# Reshaping a nanobody against a DUF3247 family protein

The target is a DUF3247 family protein: MPKYAPHVYTEQAQIATLEHWVKLLDGQERVRIELDDGSMIAGTVAVRPTIQTYRDEQEREGSNGQLRIDHLDASQEPQWIWMDRIVAVHPMPLGAPQVMP

The starting nanobody, numbered sequentially along its chain: EVQLVESGGGVVQPGRSLRLSCAASGFALSNYIMHWVRQAPGKGLEWIGNIFYDGYTAYNPSLKSLVTISRDDSTNTLYLQMNSLRAEDTAIYYCARLNLRSIRSYGNFDYWGKGTLVTVSS

Predicted structure:
Amino acid sequence: MPKYAPHVYTEQAQIATLEHWVKLLDGQERVRIELDDGSMIAGTVAVRPTIQTYRDEQEREGSNGQLRIDHLDASQEPQWIWMDRIVAVHPMPLGAPQVMP
Amino acid sequence: EVQLVESGGGVVQPGRSLRLSCAASGFALSNYIMHWVRQAPGKGLEWIGNIFYDGYTAYNPSLKSLVTISRDDSTNTLYLQMNSLRAEDTAIYYCARLNLRSIRSYGNFDYWGKGTLVTVSS
């Protein structure tokens, strides 16, 4: 069964952005992630995300990736985010206060 | 108001280098992903590369060894360094800002410069 995503990307600039997010998320314990709807998610990245080939609803092939964010409040369920929604990734040193940009 | 103004184009000989500038006003370059694109005569737009808010750069693989993008946040100026210029590099060069900052929302660039013409001619 092929993997499906709501959106897939084939343009060089789009794929470069996804790969950049992978680099910023690699080896990070705590991050603050800005999404395209203006929301912010803070948590930890337990599993390094990967860029993979998916098909969209029209069976077109392209790249995307999924990111799992585990909340700092362990009572909350992990969030799964499609990486094409990411606007910015900010590392959060352990114990760092909430920082305004 | 948002403005982007490219400069530094002109006639250059093959094999030479050229540095283009893009002066931005009305916004801080460090808050956006900025792009360089070009359009050769009779051709469509070609993506050259970009620079992220954190300074990371990505390039069109076919141009990667020939170009470098940089940014000076104190002057709010974007640069494109081009080396070993060839006749096929003749084009109008533009700097551009994305309408939104994610690739899901990646549509048209919302602001473009007027462009600067580079002619590579022996």
């Amino acid at each position: 069964m092929p993997k499906y995503a709501p959106h897939v990307y084939t343009e060089q600039a789009q794929i470069a952005t996804l790969e950049h997010w992978v680099k910023l998320l690699d080896g990070q314990e705590r991050v603050r992630i800005e999404l395209d709807d203006g929301s912010m998610i803070a948590g930890t990245v337990a599993v390094r995300p990967t860029i993979q080939t998916y098909r969209d609803e029209q069976e077109r092939e392209g790249s995307n990736g999924q990111l799992r964010i585990d909340h700092l409040d362990a009572s909350q369920e992990p969030q799964w985010i499609w990486m094409d929604r990411i606007v910015a990734v900010h590392p959060m040193p352990l114990g760092a206060p909430q920082v305004m940009p | 108001e948002v403005q982007l103004v490219e400069s530094g184009g002109g006639v250059v000989q093959p094999g030479r280098s050229l540095r283009l500038s893009c002066a931005a006003s009305g916004f801080a370059l460090s808050n956006y992903i900025m792009h360089w694109v070009r359009q050769a005569p009779g051709k469509g737009l070609e993506w050259i590369g970009n620079i992220f808010y954190d300074g990371y750069t990505a390039y069109n693989p076919s141009l990667k060894s020939l170009v470098t993008i940089s940014r000076d946040d104190s002057t709010n100026t974007l640069y494109l360094q081009m080396n070993s210029l060839r006749a096929e590099d003749t084009a109008i060069y533009y700097c551009a800002r994305l309408n939104l900052r994610s690739i899901r929302s990646y549509g048209n660039f919302d602001y473009w410069g007027k462009g600067t013409l580079v002619t590579v001619s022996s």

All structures and outcomes here are computed predictions, and none has been measured at the bench.

## 1. L100→Y

L100 sits in the binder's CDR3 loop and has no lasting contact with the target. The predicted outcome of L100→Y is a more stable complex, so this variant becomes the baseline. The tyrosine finds no consistent partner either, which leaves the gain unexplained by contacts.

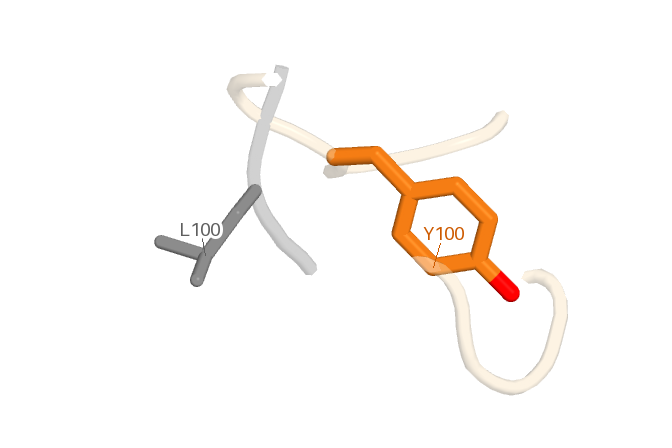
L100→Y, with the old side chain in gray and the new one in orange; target residues are blue in close-ups, though none is near enough to draw here. The close-ups each come from a single predicted structure, whose polar contacts are dashed; the text counts only contacts that most of the models share.

## 2. Y53→L

In CDR2, the binder's Y53 rests against target W21 and A88 and hydrogen-bonds to the backbone of V89. Here is the call for Y53→L: predicted binding is sharply up, and the substitution joins the baseline.

Leucine keeps none of those contacts, while the binder's framework residue W47 now reaches target A16. Removing the bulky ring may let the rest of the nanobody settle into a better fit.

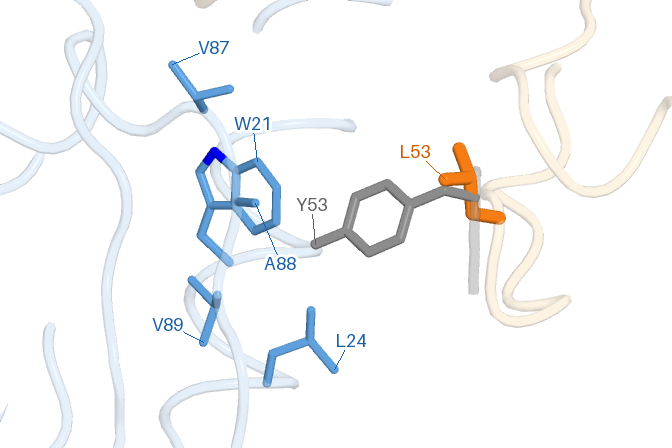
Y53→L beside target W21, L24, V87, A88 and V89.

## 3. Y100→L

With L53 in place, the binder's Y100 lies against target T17, W21 and V87 and hydrogen-bonds to the I86 backbone. Carrying Y100→L, a return to the original residue, the binder is greatly impaired in predicted binding relative to the baseline.

Leucine makes no stable contact, and binder R101 loses its hydrogen bond to the target's D36 backbone. Tyrosine stays, its advantage probably coming from longer reach and a polar tip.

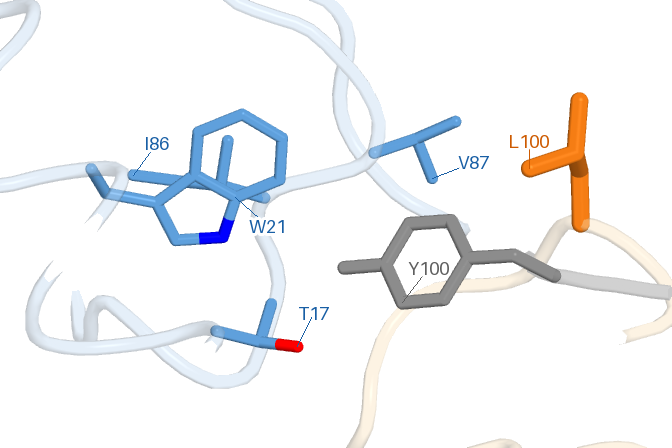
Y100→L with target T17, W21, I86 and V87.

## 4. D54→L

D54, in the binder's CDR2, hydrogen-bonds to H20 on a target helix. Under D54→L, modelled affinity goes down steeply, so aspartate is kept.

Leucine is similar in shape, but its side chain cannot accept a hydrogen bond and finds no partner. Binder Y56 also leaves target K23, and binder R101 loses its bond to target D36. The polar link to H20 may help position the loop.

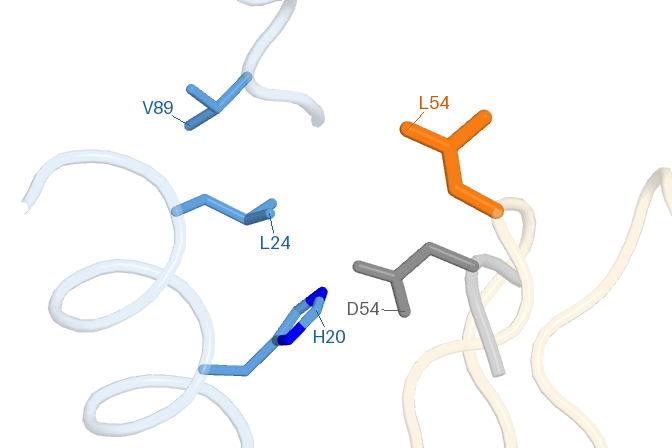
D54→L near target H20, L24 and V89.

## 5. R104→T

The binder's CDR3 residue R104 touches target H7, D84 and R85. It holds D84 through a salt bridge and a backbone-to-backbone hydrogen bond, despite the like charge of R85 nearby. The computed affinity conferred by R104→T trails far behind the baseline's.

Threonine touches only target Y9. Binder Y106 picks up target A13, but Y100 comes away from target T17, W21 and I86. Losing the hold on D84 seems to unsettle much of CDR3.

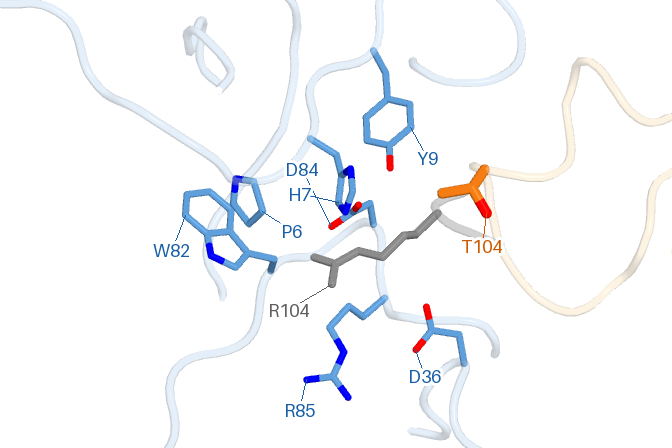
R104→T among target residues including H7, Y9, D84 and R85.

## 6. S102→R

Also in CDR3, S102 nestles against target D36 and R85, hydrogen-bonding to D36 and the D84 backbone. The S102→R variant's engagement with the target is expected to fade badly, so serine remains.

Arginine forms no lasting contact, and the loop rearranges. Binder R104 gains target Y9 and a salt bridge to D36, while binder Y100 and R101 lose their hydrogen bonds to the target backbone. This spot probably has too little room for a long side chain.

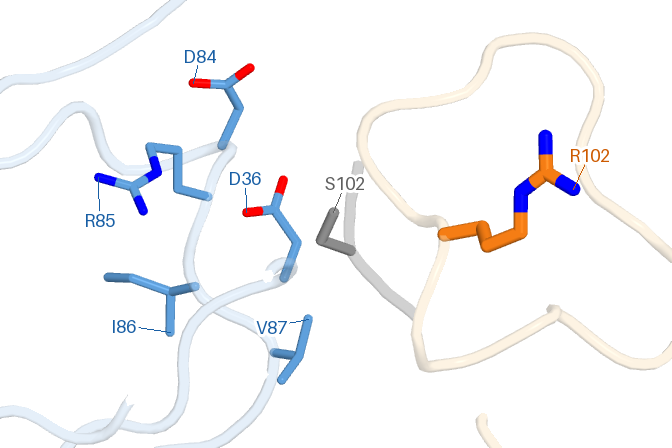
S102→R with target D36, D84, R85, I86 and V87.

## 7. R101→M

The binder's R101, in CDR3, hydrogen-bonds to the backbone of D36 in a target loop. The predicted outcome of R101→M is a complex of about the same stability, and the baseline keeps arginine.

Methionine leans against D36 instead. Either that contact makes up for the hydrogen bond, or the position contributes little.

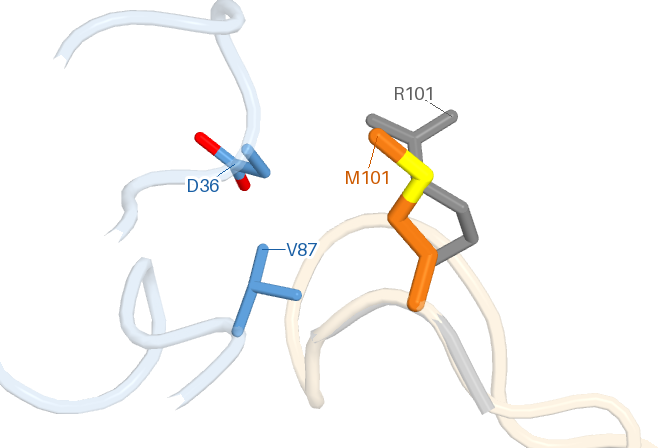
R101→M next to target D36 and V87.

## 8. R104→N

Asparagine replaces the binder arginine that pairs with target D84 and lies against H7 and R85. The call for R104→N: predicted binding is down by a wide margin.

N104 hydrogen-bonds to target D36, and binder R101 gains a salt bridge to target E34 and contact with V87. Yet binder Y100 again loses T17, W21 and I86. A shorter, neutral side chain apparently cannot replace the link to D84, even when other contacts form.

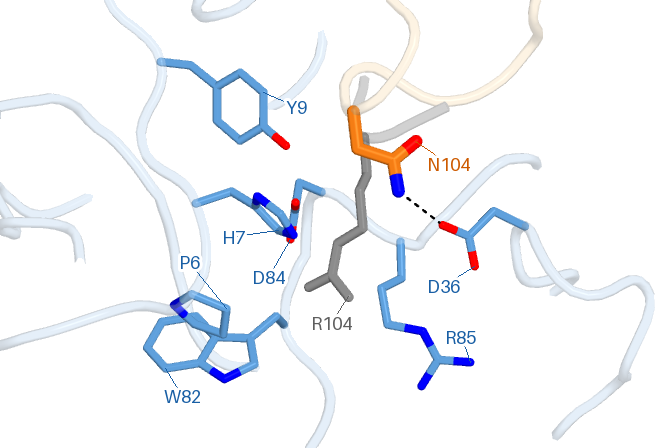
R104→N among target residues including H7, D36, D84 and R85.

## 9. H35→F

H35, in the binder's CDR1, only grazes target A13. Carrying H35→F, the binder is predicted to bind much more weakly than the baseline, so histidine stays.

Phenylalanine does settle against A13, and binder Y106 gains target A13 and Q14. However, framework N60 loses its hydrogen bond to target Q12, and Y100 slips off target T17 and W21. The larger ring may prop the binder away from more useful contacts.

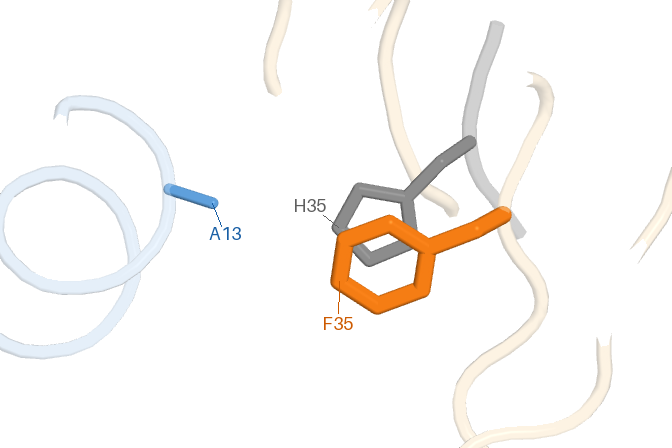
H35→F beside target A13.

## 10. I103→F

The binder's I103, in CDR3, fits among target Y9, Q14, T17, L18 and D84, and its backbone hydrogen-bonds to that of D84. Under I103→F, computed affinity falls a long way, and the substitution is dropped.

Phenylalanine reaches the same residues but loses the backbone bond. Binder R104 and Y106 find new partners, while Y100 parts from target T17, W21 and I86. The ring is probably too big to let the loop sit properly.

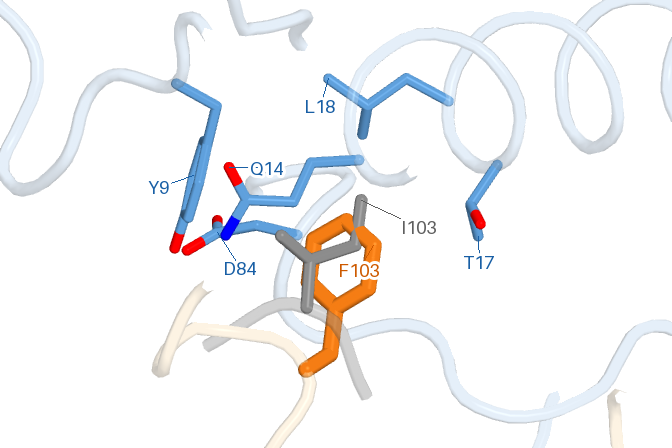
I103→F surrounded by target Y9, Q14, T17, L18 and D84.

## 11. R104→P

Binder R104 uses both its charge and its backbone to hold target D84. The predicted affinity conferred by R104→P falls far short of the baseline's, so arginine is retained.

The binder shifts on the target, bringing proline against target A13, Q14 and T17, with a backbone hydrogen bond to Q14. Binder Y100 once more loses T17, W21 and I86. As with threonine and asparagine, losing D84 is the likely cause, and proline's rigid backbone may add to it.

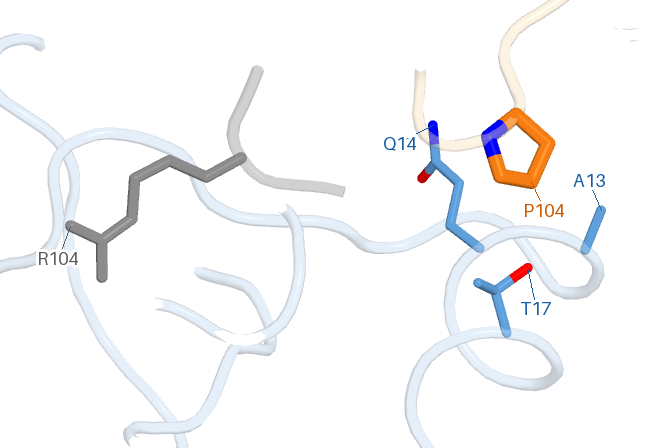
R104→P with target A13, Q14 and T17, the old binder overlaid on the new pose.

## 12. S105→H

S105, in the binder's CDR3, hydrogen-bonds to target D36. The S105→H variant's engagement with the target is expected to remain roughly steady, and the baseline is unchanged.

Histidine preserves the hydrogen bond and also rests against D36. There seems to be room for a larger polar residue, but little reward for it.

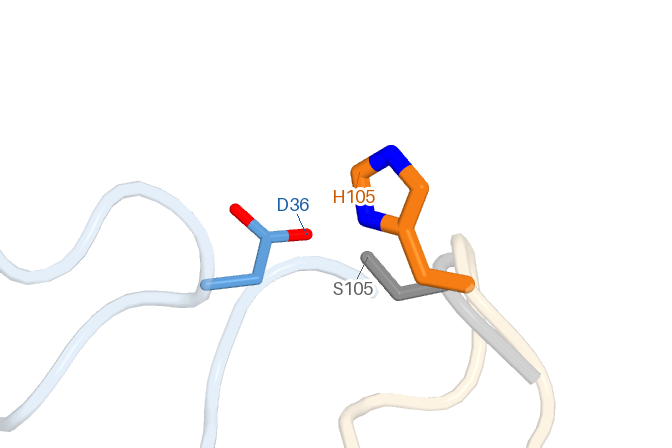
S105→H next to target D36.

## 13. F52→V

The binder's F52, in CDR2, lays its ring against T17 and H20 on the target helix. The predicted outcome of F52→V is a severely destabilized complex.

The variant cannot be placed reliably on the target, so its contacts are unknown. Valine is plausibly unable to cover the surface that the flat ring spans.

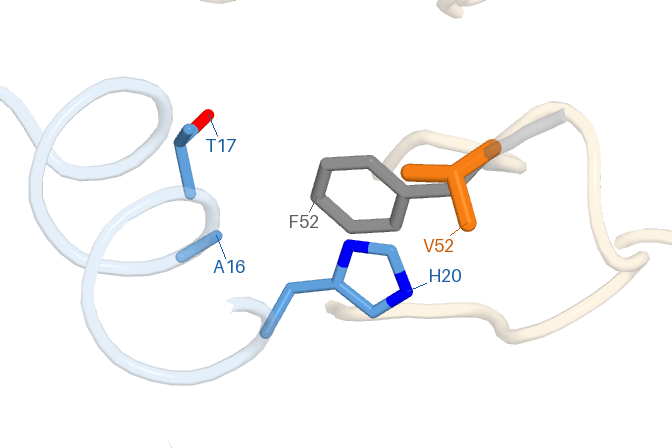
F52→V overlaid on the earlier design's pose, with target A16, T17 and H20.

## 14. D54→Y

Tyrosine takes the place of the binder aspartate that hydrogen-bonds to target H20. Here is the call for D54→Y: modelled binding is heavily down.

Y54 bonds to target H90 instead, and binder Y100 loses its hold on target T17, W21 and I86. A hydrogen bond to a different partner apparently does not support the same fit.

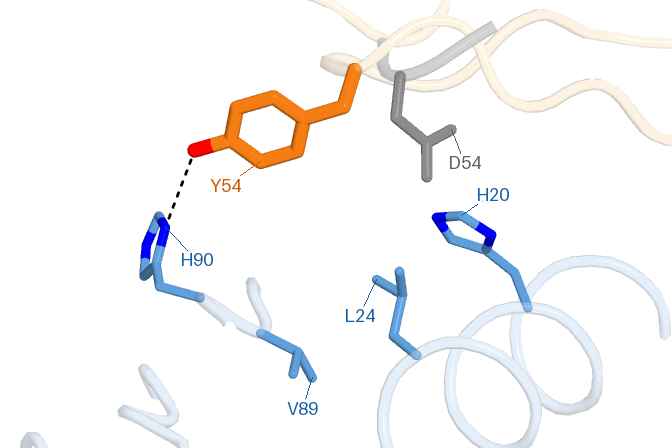
D54→Y near target H20, L24, V89 and H90.

## 15. D54→M

The baseline still has D54 bonded to target H20, and this variant puts a flexible, nonpolar side chain there. Carrying D54→M, the binder is strongly impaired in predicted binding.

No trustworthy binding arrangement emerges. Leucine, tyrosine and methionine all fare poorly, which suggests that this position needs aspartate's short, charged hydrogen-bond acceptor.

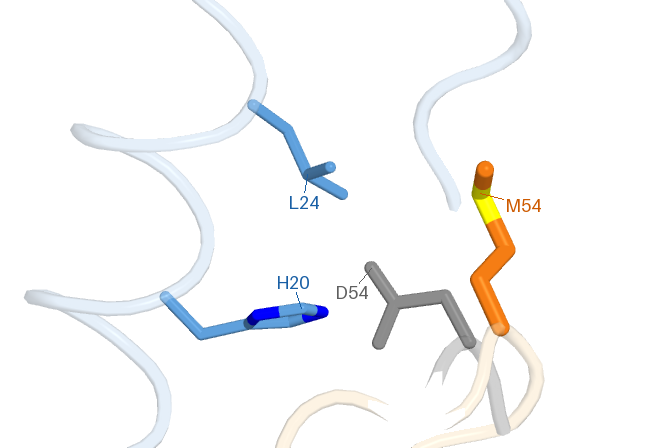
D54→M beside target H20 and L24.

## 16. F52→I

Isoleucine replaces the binder ring that covers target T17 and H20. Under F52→I, predicted affinity drops sharply.

The binder's placement is again too uncertain to read contacts from. Isoleucine is larger than valine and very hydrophobic, so greasiness alone is probably not enough here.

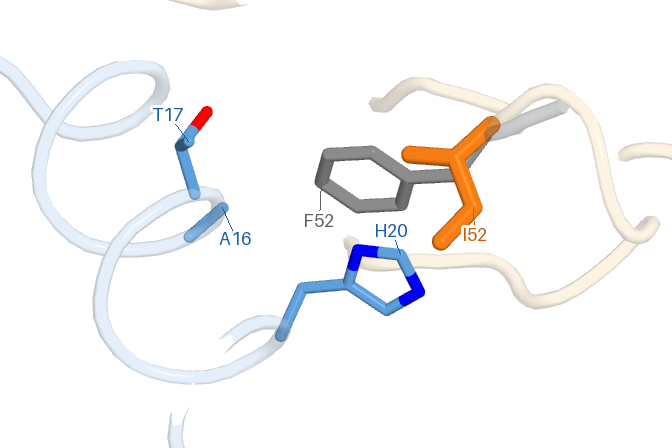
F52→I overlaid on the earlier design's pose, with target A16, T17 and H20.

## 17. F52→M

Methionine offers a longer, unbranched chain where binder F52 meets target T17 and H20. The computed affinity conferred by F52→M lags far behind the baseline's, and phenylalanine stays.

This variant also lacks a dependable modelled position. Together with valine and isoleucine, it suggests that the broad aromatic face is what matters.

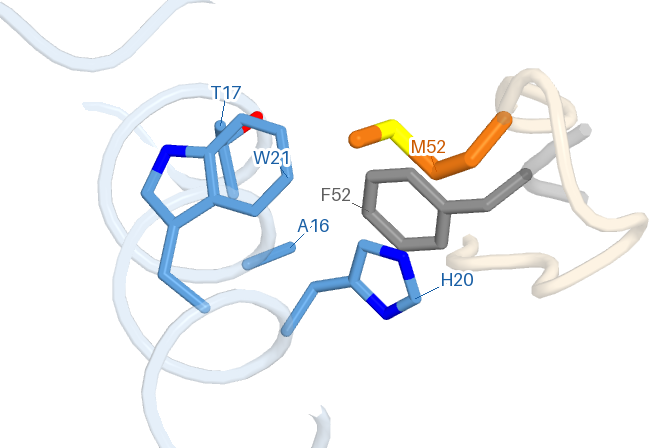
F52→M with target A16, T17, H20 and W21.

## 18. I103→V

Valine trims one carbon from binder I103, which sits among target Y9, Q14, T17, L18 and D84. The I103→V variant's engagement with the target is predicted to intensify, and it becomes the baseline.

Valine keeps all those neighbors and the backbone hydrogen bond to D84, while binder F52 gains target A16. Given the result with phenylalanine, a smaller side chain may let the binder sit closer.

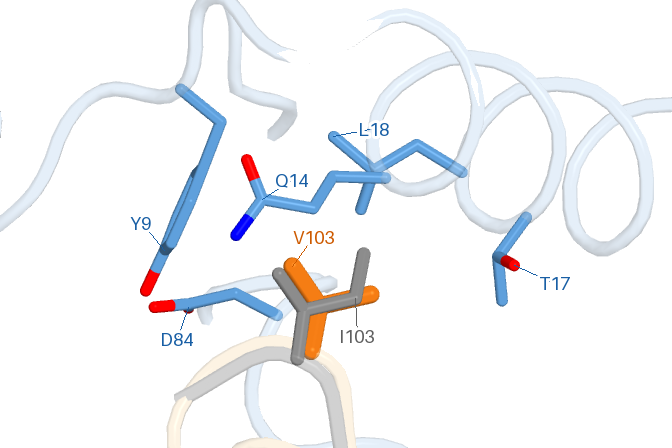
I103→V surrounded by target Y9, Q14, T17, L18 and D84.

## What this target wants from a binder

The best design carries Y53→L/L100→Y/I103→V and is predicted to bind far better than the starting nanobody.

Its sequence: EVQLVESGGGVVQPGRSLRLSCAASGFALSNYIMHWVRQAPGKGLEWIGNIFLDGYTAYNPSLKSLVTISRDDSTNTLYLQMNSLRAEDTAIYYCARLNYRSVRSYGNFDYWGKGTLVTVSS

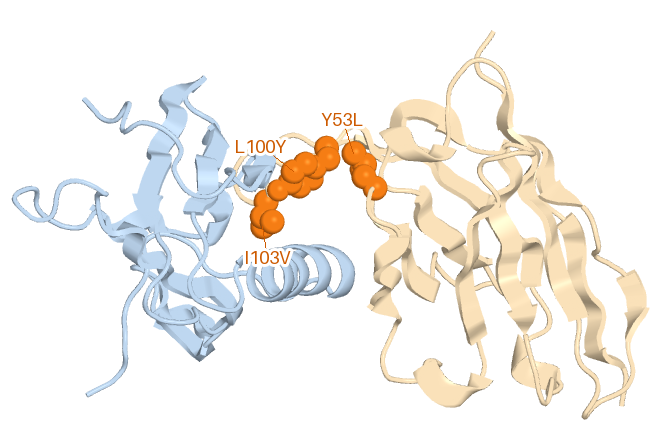
The whole final complex, with the target in pale blue, the binder in pale orange and the side chains that differ from the start as orange spheres.

The predictions favor a CDR3 fastened to target D84. That means a small polar serine at binder position 102, a compact hydrophobic residue at 103, ideally valine among those tried, and arginine at 104 for the salt bridge. Tyrosine at 100 spans target T17, W21 and V87 and bonds to the I86 backbone, and its contacts erode in many of the poorer variants. Positions 101 and 105 look more forgiving, though each saw only one substitution.

Along the target helix, the predictions favor an aromatic ring at binder position 52 and aspartate at 54, both meeting target H20, with leucine preferred over tyrosine between them. Binder Y56 lies against target H20 and K23, and framework W47 and N60 meet the region around target Q12, although these binder residues were never varied.

The predictions argue against extra bulk at binder positions 35, 102 and 103, nonaromatic replacements at 52, and giving up the charged side chains at 54 and 104. A new contact seldom appears to pay off when it displaces the ones that seat the binder.